# Antibody mutations at a strand-rich site on YabP

The site on the Bacillota sporulation protein YabP poses a mixed chemical problem. Its β-strands and loops place hydrophobic side chains among polar and charged ones, so an antibody Fv must cover greasy surface without leaving buried polar groups unpaired.

Target: MEDKIIQILSLENRERLNITGVEKVDNFNDEVVILSTNKGKLTIKGINLTINKLNVDEGKITTNGQINSLIYTENNKEKVGLIKKLFR

Starting Fv: VH: QVQLVQSGAEVKKPGASVKVSCRASGYTYKYYFIHWVRQAPGQGLEWMGWSLHGSGNPNYTQKFQGRVTLTTDTSINTAYMELSRLRPDDTAVYYCARLAWDVSSEDDNLPWGQGTLVTVSS VL: QSVLTQPPSASGSPGQSVTISCTGTSNDNVRYGDISWYQHHPGKAPKLMIYEDSKRPSGVPDRFSGSKSGNTASLTVSGLQAEDEADYYCNSRGGGNIVVFGGGTKLTVL

Folding the sequences together gives this model.
């Protein structure tokens, strides 16, 4: 099917996050996962974050850990200036 | 089925560098983790780090910071591990591997490479 | 840093059961993380026997079982056979996909 992938997020117990529509893993460590997605940049913050399943060709990722926040930013990938971070 | 084939054994002197290759076949993914694990004689398995094929963001243990470089060449589905400033206690069999948490299907092949013996001697 | 402690050796007679433990020491990697078990025969690459604490990959006999209680994971090998003689490693993962192997257990079939 050539239509855009419908993005789905499934968060279980704030400990397991399944995400579709993922195009690229931009950054990853134990406190943050940053993804480029068909719905914009997604920043996931937490504690002891892991990536358990990675299938970017199908646009799927599974992240485990204590999930503290999920934040979408603008689709056009404009830089988020320091001033915008201060007033969010 | 996914297979990992590593480059051949190497003999090096202290202070030299070694670069071990790990060519993957049968992958359909653009992005996947390749882990590097070594085993020195009489020792257990020691994890060194991973590279995310298709990305420039490797991760390593603190022990190997500054000495290990993990890279990938997506045009030939090959991962590389380069270890610099070699010491005799770097003598080990070096494996590249896919580990269980990279894929959740019980039917998936989670291969290890055949291993590459690196001998460091004066 | 996470440490996974295994007994250095274990033994059993053919047909018996042997259990190998894997205990986390400080970071709860065992309690809250997924544990895998690898079998390693000398001269071969390690083979995955158990993942996600208790699941078996295709081709692994059901006499290999994994379990976890609190901060200790266990691999049980029932119906012990000569080819089960090998080194066994538990394996966990921490944040940032940092990987830890246990020290290994040499299983001897008597």
């Amino acid at each position: 099917m050539e239509d855009k992938i419908i993005q789905i997020l499934s968060l279980e117990n704030r400990e397991r996050l399944n995400i579709t529509g993922v195009e690229k893993v931009d950054n990853f460590n134990d406190e943050v996962v940053i993804l480029s997605t068909n719905k914009g940049k997604l920043t996931i913050k937490g504690i002891n974050l892991t990536i358990n399943k990675l299938n970017v060709d199908e646009g799927k990722i599974t992240t485990n850990g204590q999930i503290n926040s999920l934040i979408y930013t603008e689709n056009n990938k404009e830089k988020v200036g320091l001033i915008k971070k201060l007033f969010r | 089925q996914v297979q990992l084939v590593q480059s051949g054994a190497e003999v090096k002197k202290p202070g030299a560098s070694v670069k071990v290759s790990c060519r993957a076949s049968g992958y359909t993914y653009k992005y996947y983790f390749i882990h590097w694990v070594r085993q020195a004689p009489g020792q257990g398995l020691e994890w060194m780090g991973w590279s995310l094929h298709g990305s420039g963001n490797p991760n390593y243990t603190q022990k190997f910071q500054g000495r290990v470089t993990l890279t990938t060449d997506t045009s030939i589905n090959t991962a590389y591990m380069e270890l610099s400033r070699l010491r005799p206690d770097d003598t080990a069999v070096y494996y590249c591997a896919r580990l269980a948490w990279d894929v959740s299907s019980e039917d998936d092949n989670l291969p290890w490479g055949q291993g590459t013996l690196v001998t460091v001697s004066s | 840093q996470s440490v996974l402690t295994q007994p250095p050796s274990a033994s059993g007679s053919p047909g018996q059961s042997v259990t190998i433990s894997c205990t986390g020491t400080s970071n709860d990697n065992v309690r809250y993380g997924d544990i895998s078990w690898y079998q390693h025969h000398p001269g071969k690459a390690p083979k995955l026997m158990i993942y996600e604490d208790s699941k078996r990959p295709s081709g692994v006999p059901d006499r290999f079982s994994g379990s976890k209680s609190g901060n200790t994971a266990s691999l049980t090998v029932s119906g012990l056979q000569a080819e089960d003689e090998a080194d066994y490693y538990c394996n966990s993962r921490g944040g940032g996909n940092i990987v830890v192997f246990g020290g290994g257990t040499k299983l001897t079939v008597l």

All structures and binding changes here come from computer prediction, not from laboratory measurement. Numbering is sequential along each chain. Antibody residues are marked heavy or light, and unmarked residues belong to YabP. Each design is built on, and compared with, the running best, initially the starting Fv.

## Light p.Gly96Gln

Light p.Gly96Gln is predicted to bind much more weakly. In CDR-L3, light Gly96 forms a main-chain hydrogen bond with Leu49, whereas the variant cannot be placed reliably. Glutamine may crowd this close approach or disfavor a conformation open to glycine.

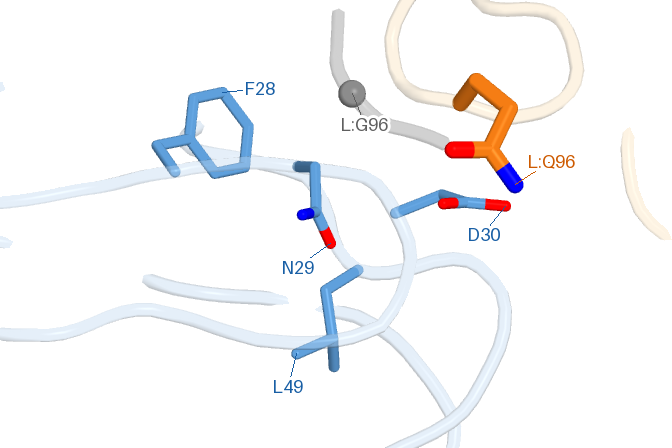
Light p.Gly96Gln is overlaid on the earlier pose near Phe28, Asn29, Asp30 and Leu49, with the old side chain gray, the new one orange and target residues blue. Each close-up shows one of several predicted models, with close polar atoms joined by dashes; the text follows the consensus of the predictions, so the two can differ.

## Light p.Asn97Ser

With light p.Asn97Ser, computed binding goes down sharply. Light Asn97 rests against Phe28 and Ile51 and hydrogen-bonds to the Ile51 backbone. The variant's binding mode is uncertain, but serine is probably too short to do both jobs.

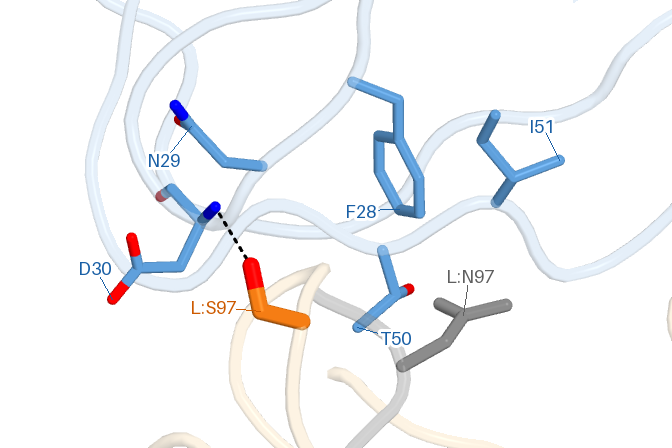
Light p.Asn97Ser is shown with Phe28, Thr50 and Ile51.

## Light p.Arg93Ser + p.Gly94Leu

The predicted effect of light p.Arg93Ser + p.Gly94Leu is strongly negative. Light Arg93 lies along Thr50 and Asn52, hydrogen-bonding to Asn52 and the Ile51 backbone, while light Gly94 grazes Thr50. No dependable complex emerges, and lost reach or added bulk could be responsible.

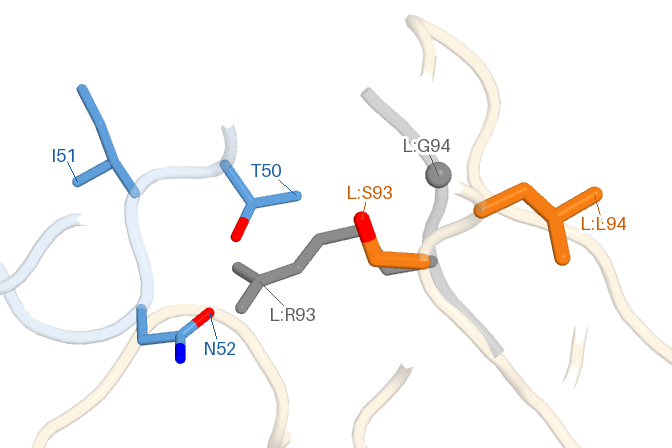
Light p.Arg93Ser + p.Gly94Leu is overlaid on the earlier pose beside Thr50, Ile51 and Asn52.

## Light p.Ile98Gly

Light p.Ile98Gly is predicted to be very harmful. Light Ile98 has no persistent target contact, so contacts do not explain why the variant's placement becomes uncertain. The isoleucine may support the shape of CDR-L3.

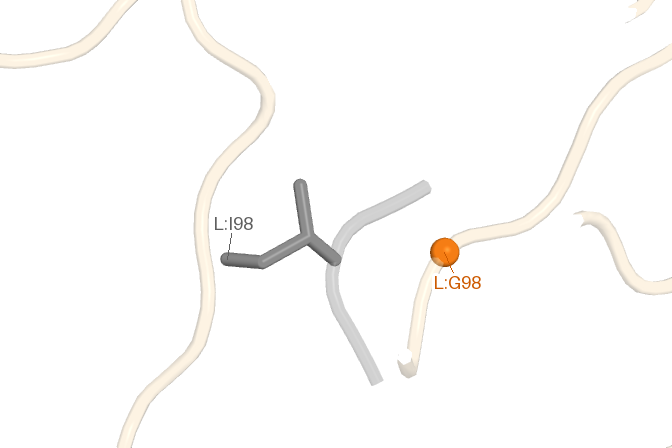
Light p.Ile98Gly is shown with no target residue near enough to draw.

## Heavy p.Tyr31Trp

Heavy p.Tyr31Trp is predicted to be harmless but brings no gain. In CDR-H1, tyrosine contacts Val56, and the larger indole also reaches Glu23, Lys24 and Val25. However, heavy Tyr29 leaves Asn55, and both it and heavy Lys30 lose backbone hydrogen bonds to Asp57. Gains and losses appear to cancel, and the starting Fv remains the running best.

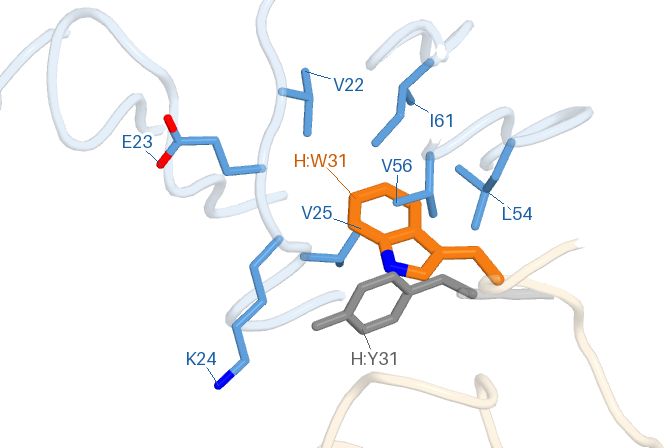
Heavy p.Tyr31Trp is shown with Glu23, Lys24, Val25 and Val56.

## Heavy p.Trp101Gly + light p.Asn97Ser

The modelled interaction gets much weaker with heavy p.Trp101Gly + light p.Asn97Ser. Heavy Trp101 in CDR-H3 only brushes Ile51, Asn52 and Lys53, and the variant has no reliable pose. Because the light mutation is already very costly alone, the tryptophan's contribution remains unresolved.

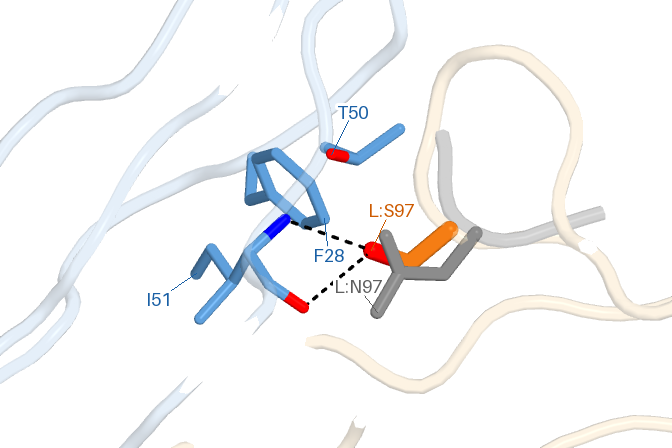
Light p.Asn97Ser is shown beside Phe28, Thr50 and Ile51.

## Heavy p.Phe33Asn + p.Asn57Tyr

Heavy p.Phe33Asn + p.Asn57Tyr sends computed binding far down. Heavy Phe33 covers the hydrophobic patch of Phe28, Ile51 and Leu54, while heavy Asn57 in CDR-H2 hardly meets Asp26. The new complex is poorly defined. A small amide seems ill suited to that patch, although the tyrosine may also contribute.

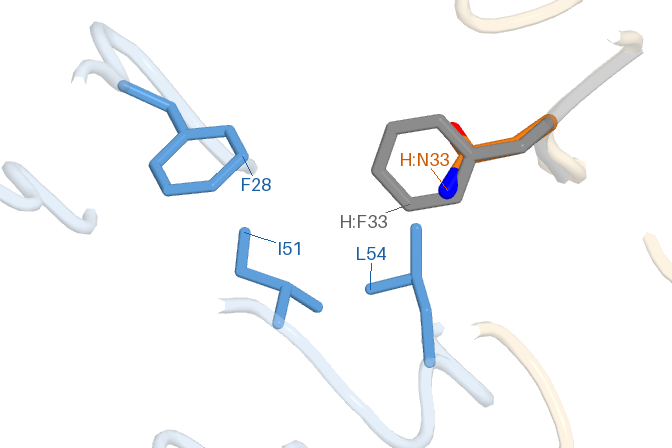
Heavy p.Phe33Asn is overlaid on the earlier pose against Phe28, Ile51 and Leu54.

## Heavy p.Phe33Val + light p.Gly96Ser

Heavy p.Phe33Val + light p.Gly96Ser has a large negative predicted effect, and the variant docks without confidence. Valine is hydrophobic but may not span the patch that phenylalanine covers, and serine may disturb the glycine's backbone pairing with Leu49. Neither effect is isolated.

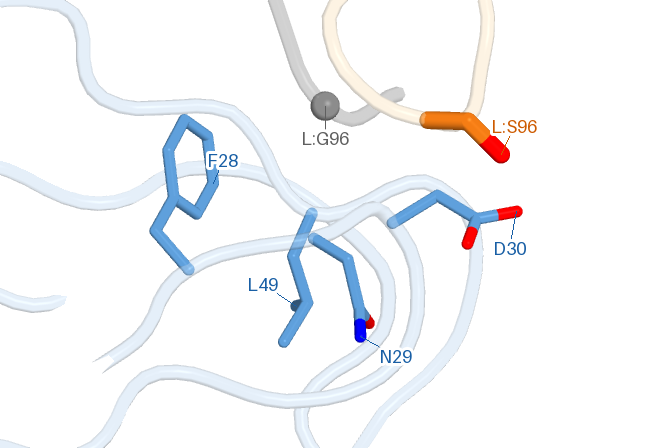
Light p.Gly96Ser is overlaid on the earlier pose near Phe28, Asp30 and Leu49.

## Light p.Gly95Pro

Light p.Gly95Pro is predicted to bind more tightly and becomes the running best. Glycine only skims Asp30, Asn48, Leu49 and Thr50, whereas the proline ring settles against Asp30 and Asn48. Added contact and a stiffer loop plausibly outweigh the loss of the hydrogen bond between light Arg93 and Asn52.

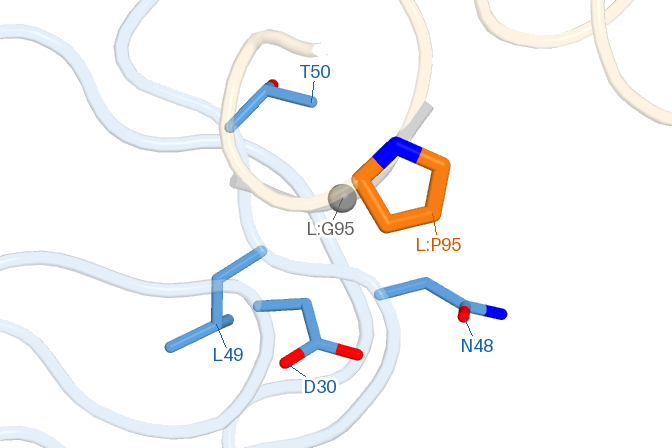
Light p.Gly95Pro is shown with Asp30, Asn48, Leu49 and Thr50.

## Heavy p.Leu52Gly + light p.Glu52Ser

Heavy p.Leu52Gly + light p.Glu52Ser is predicted to be very harmful. Heavy Leu52 in CDR-H2 leans on Val25, and light Glu52 in CDR-L2 has marginal contact with Lys53. The pair removes hydrophobic packing and a possible charge attraction, leaving no trustworthy pose.

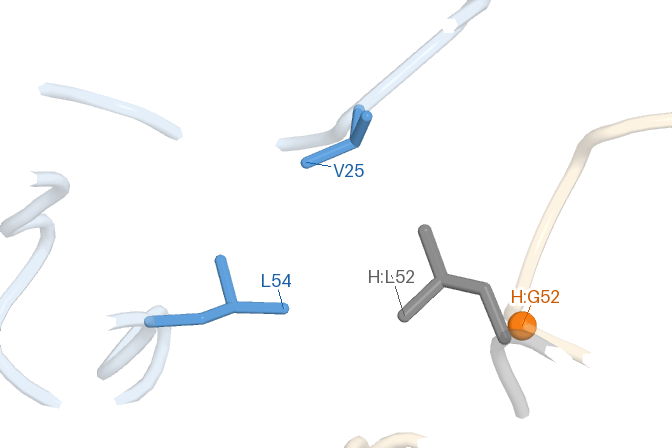
Heavy p.Leu52Gly is overlaid on the earlier pose near Val25 and Leu54.

## Heavy p.Leu52Gly

With heavy p.Leu52Gly alone, computed binding again falls steeply. Contact with Val25 disappears, the Fv shifts, and heavy Tyr29 loses its backbone bond to Asp57, although light Arg93 regains its bond to Asn52. The leucine probably helps seat the heavy chain.

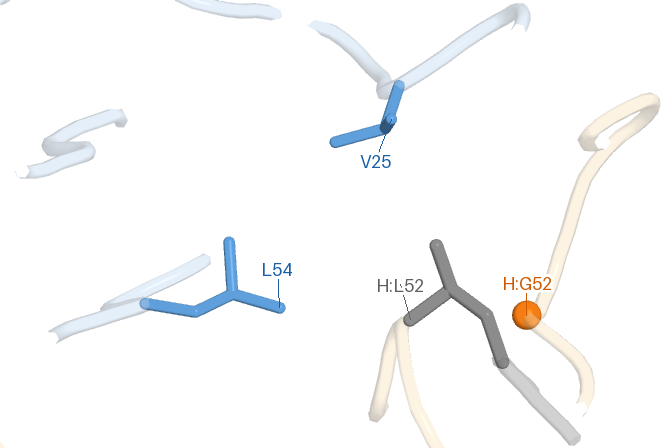
Heavy p.Leu52Gly is shown with Val25 and Leu54.

## Light p.Arg93Ser

Light p.Arg93Ser is predicted to bind far more weakly. In the running best, arginine lies against Asn52, while serine makes no lasting contact. Side-chain reach appears to matter, and this mutation is costly even without a change at light Gly94.

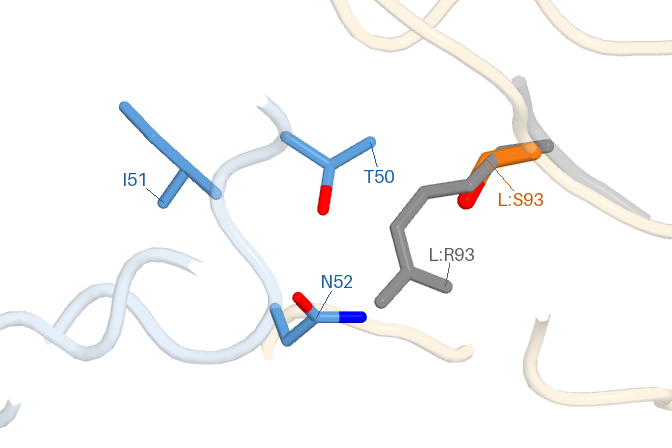
Light p.Arg93Ser is shown with Thr50, Ile51 and Asn52.

## Light p.Asn97Phe

For light p.Asn97Phe, the predicted effect is strongly negative, with no reliable placement. Although Phe28 and Ile51 are hydrophobic, a phenyl ring cannot replace the amide's bond to the Ile51 backbone and may be too bulky. Together with the serine result, this suggests that both size and polarity must match.

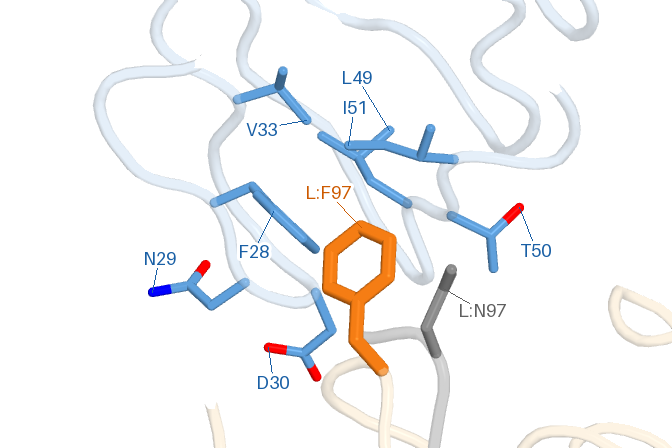
Light p.Asn97Phe is shown with Phe28, Leu49, Thr50 and Ile51.

## Heavy p.Asn57Leu

Heavy p.Asn57Leu makes the modelled interaction stronger and joins the running best. Asparagine scarcely reaches Asp26 and Asn27, whereas leucine packs against both, although heavy Tyr29 loses its backbone bond to Asp57. Even polar residues offer carbon surface, which leucine may cover without the cost of desolvating an amide.

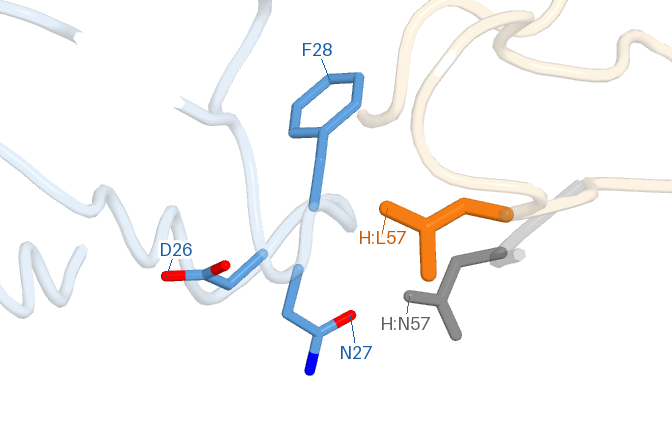
Heavy p.Asn57Leu is shown with Asp26, Asn27 and Phe28.

## Heavy p.Lys30Ser + p.Ala100Tyr

Computed binding goes up with heavy p.Lys30Ser + p.Ala100Tyr, and both are carried forward. Heavy Lys30 by now only grazes Asp57, whereas serine hydrogen-bonds to it through both backbone and hydroxyl. Neither residue at heavy position 100 steadily contacts the target, but the neighboring heavy Trp101 and heavy Asp102 gain backbone hydrogen bonds to Lys53 and Leu54, respectively. Heavy Leu52 also reaches Leu54. The tyrosine may reposition CDR-H3, but neither mutation can be credited alone.

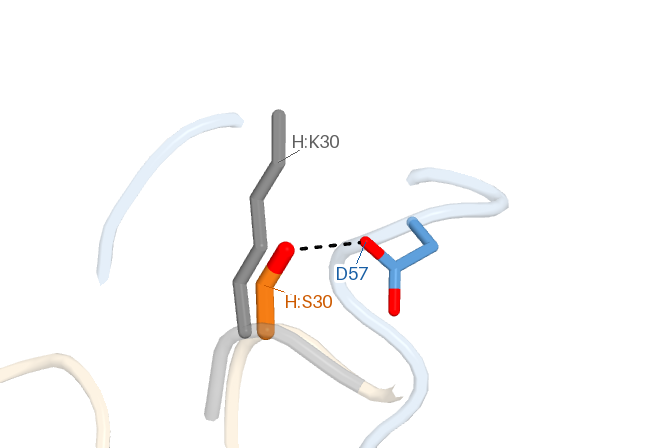
Heavy p.Lys30Ser is shown beside Asp57.

## Heavy p.Leu52Tyr

Heavy p.Leu52Tyr makes the modelled interaction much weaker. Like leucine, tyrosine contacts Val25 and Leu54, but heavy Ser30 loses its bonds to Asp57 and heavy Tyr31 leaves Val25. The larger ring probably pushes CDR-H1 out of position.

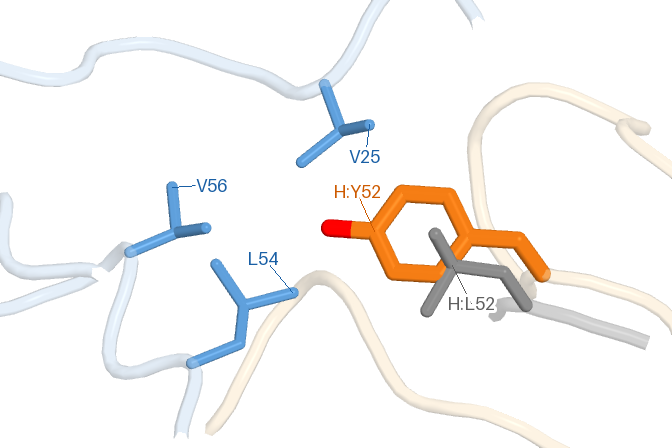
Heavy p.Leu52Tyr is shown with Val25, Leu54 and Val56.

## Heavy p.Leu52Pro

The predicted effect of heavy p.Leu52Pro is large and negative. Proline holds neither Val25 nor Leu54, heavy Phe33 loses Ile51, and heavy Leu57 loses Asn27. A new bond from heavy Ser55 to the Val25 backbone does not compensate. Proline likely lacks the reach and may distort CDR-H2.

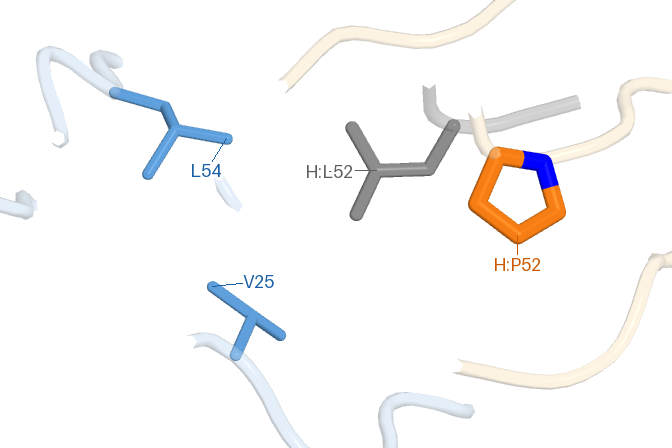
Heavy p.Leu52Pro is shown with Val25 and Leu54.

## Light p.Arg93Leu

Light p.Arg93Leu is predicted to be harmful. Arginine here hydrogen-bonds to the Ile51 backbone and lies against Asn52, while leucine merely brushes both. As with serine, the shorter side chain seems unable to span the gap, and leucine's cannot donate a hydrogen bond.

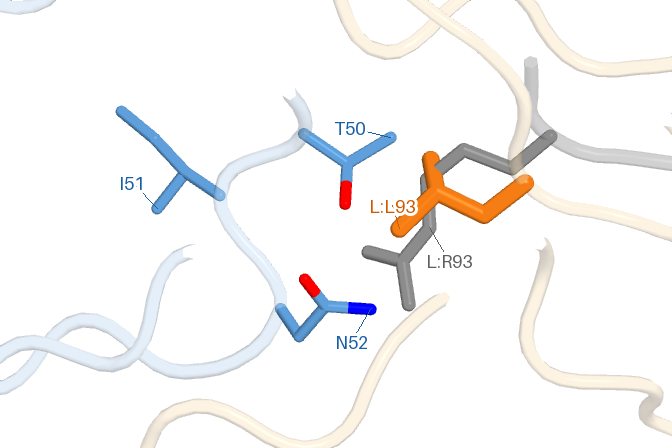
Light p.Arg93Leu is shown with Thr50, Ile51 and Asn52.

## The final design and the site's preferences

The best design overall combines heavy p.Lys30Ser + p.Asn57Leu + p.Ala100Tyr with light p.Gly95Pro. It has a confidently modelled interface and is predicted to bind much more tightly than the starting Fv.

Final Fv: VH: QVQLVQSGAEVKKPGASVKVSCRASGYTYSYYFIHWVRQAPGQGLEWMGWSLHGSGLPNYTQKFQGRVTLTTDTSINTAYMELSRLRPDDTAVYYCARLYWDVSSEDDNLPWGQGTLVTVSS VL: QSVLTQPPSASGSPGQSVTISCTGTSNDNVRYGDISWYQHHPGKAPKLMIYEDSKRPSGVPDRFSGSKSGNTASLTVSGLQAEDEADYYCNSRGPGNIVVFGGGTKLTVL

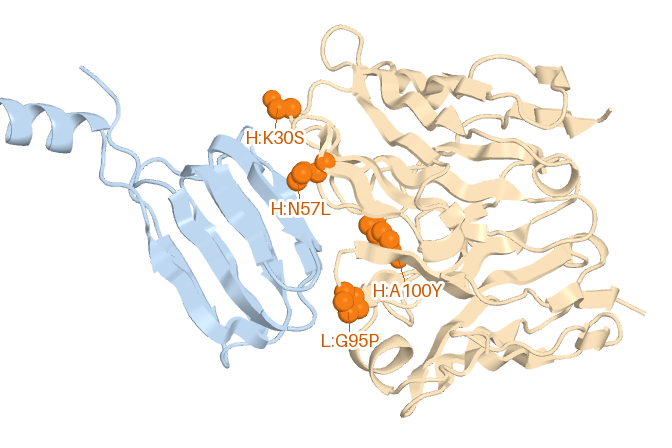
The final complex shows YabP in pale blue, the Fv in pale orange and the side chains that differ from the start as orange spheres.

The predictions favor a fitted hydrophobic center. Heavy Phe33 and heavy Trp50 cover Phe28, with the former also reaching Ile51, although neither is tested alone. Heavy position 52 favors a medium-sized aliphatic side chain against Val25 and Leu54, and heavy position 31 accepts either tyrosine or tryptophan near Val56. At the rim, light Pro95 and heavy Leu57 turn glancing contacts into packing.

Around that center, the predictions favor hydrogen bonds to the target's backbone: light Gly96 with Leu49, the amide of light Asn97 and the long side chain of light Arg93 with Ile51, and the CDR-H3 main chain with Lys53 and Leu54. Heavy Ser30 supplies a short donor for Asp57, with its benefit seen only alongside heavy Tyr100.

On these predictions, the changes to avoid are shortening light Arg93, adding a side chain at light Gly96, shrinking or enlarging light Asn97 or heavy Leu52, and stripping the side chain from light Ile98, which appears to matter without contacting the target.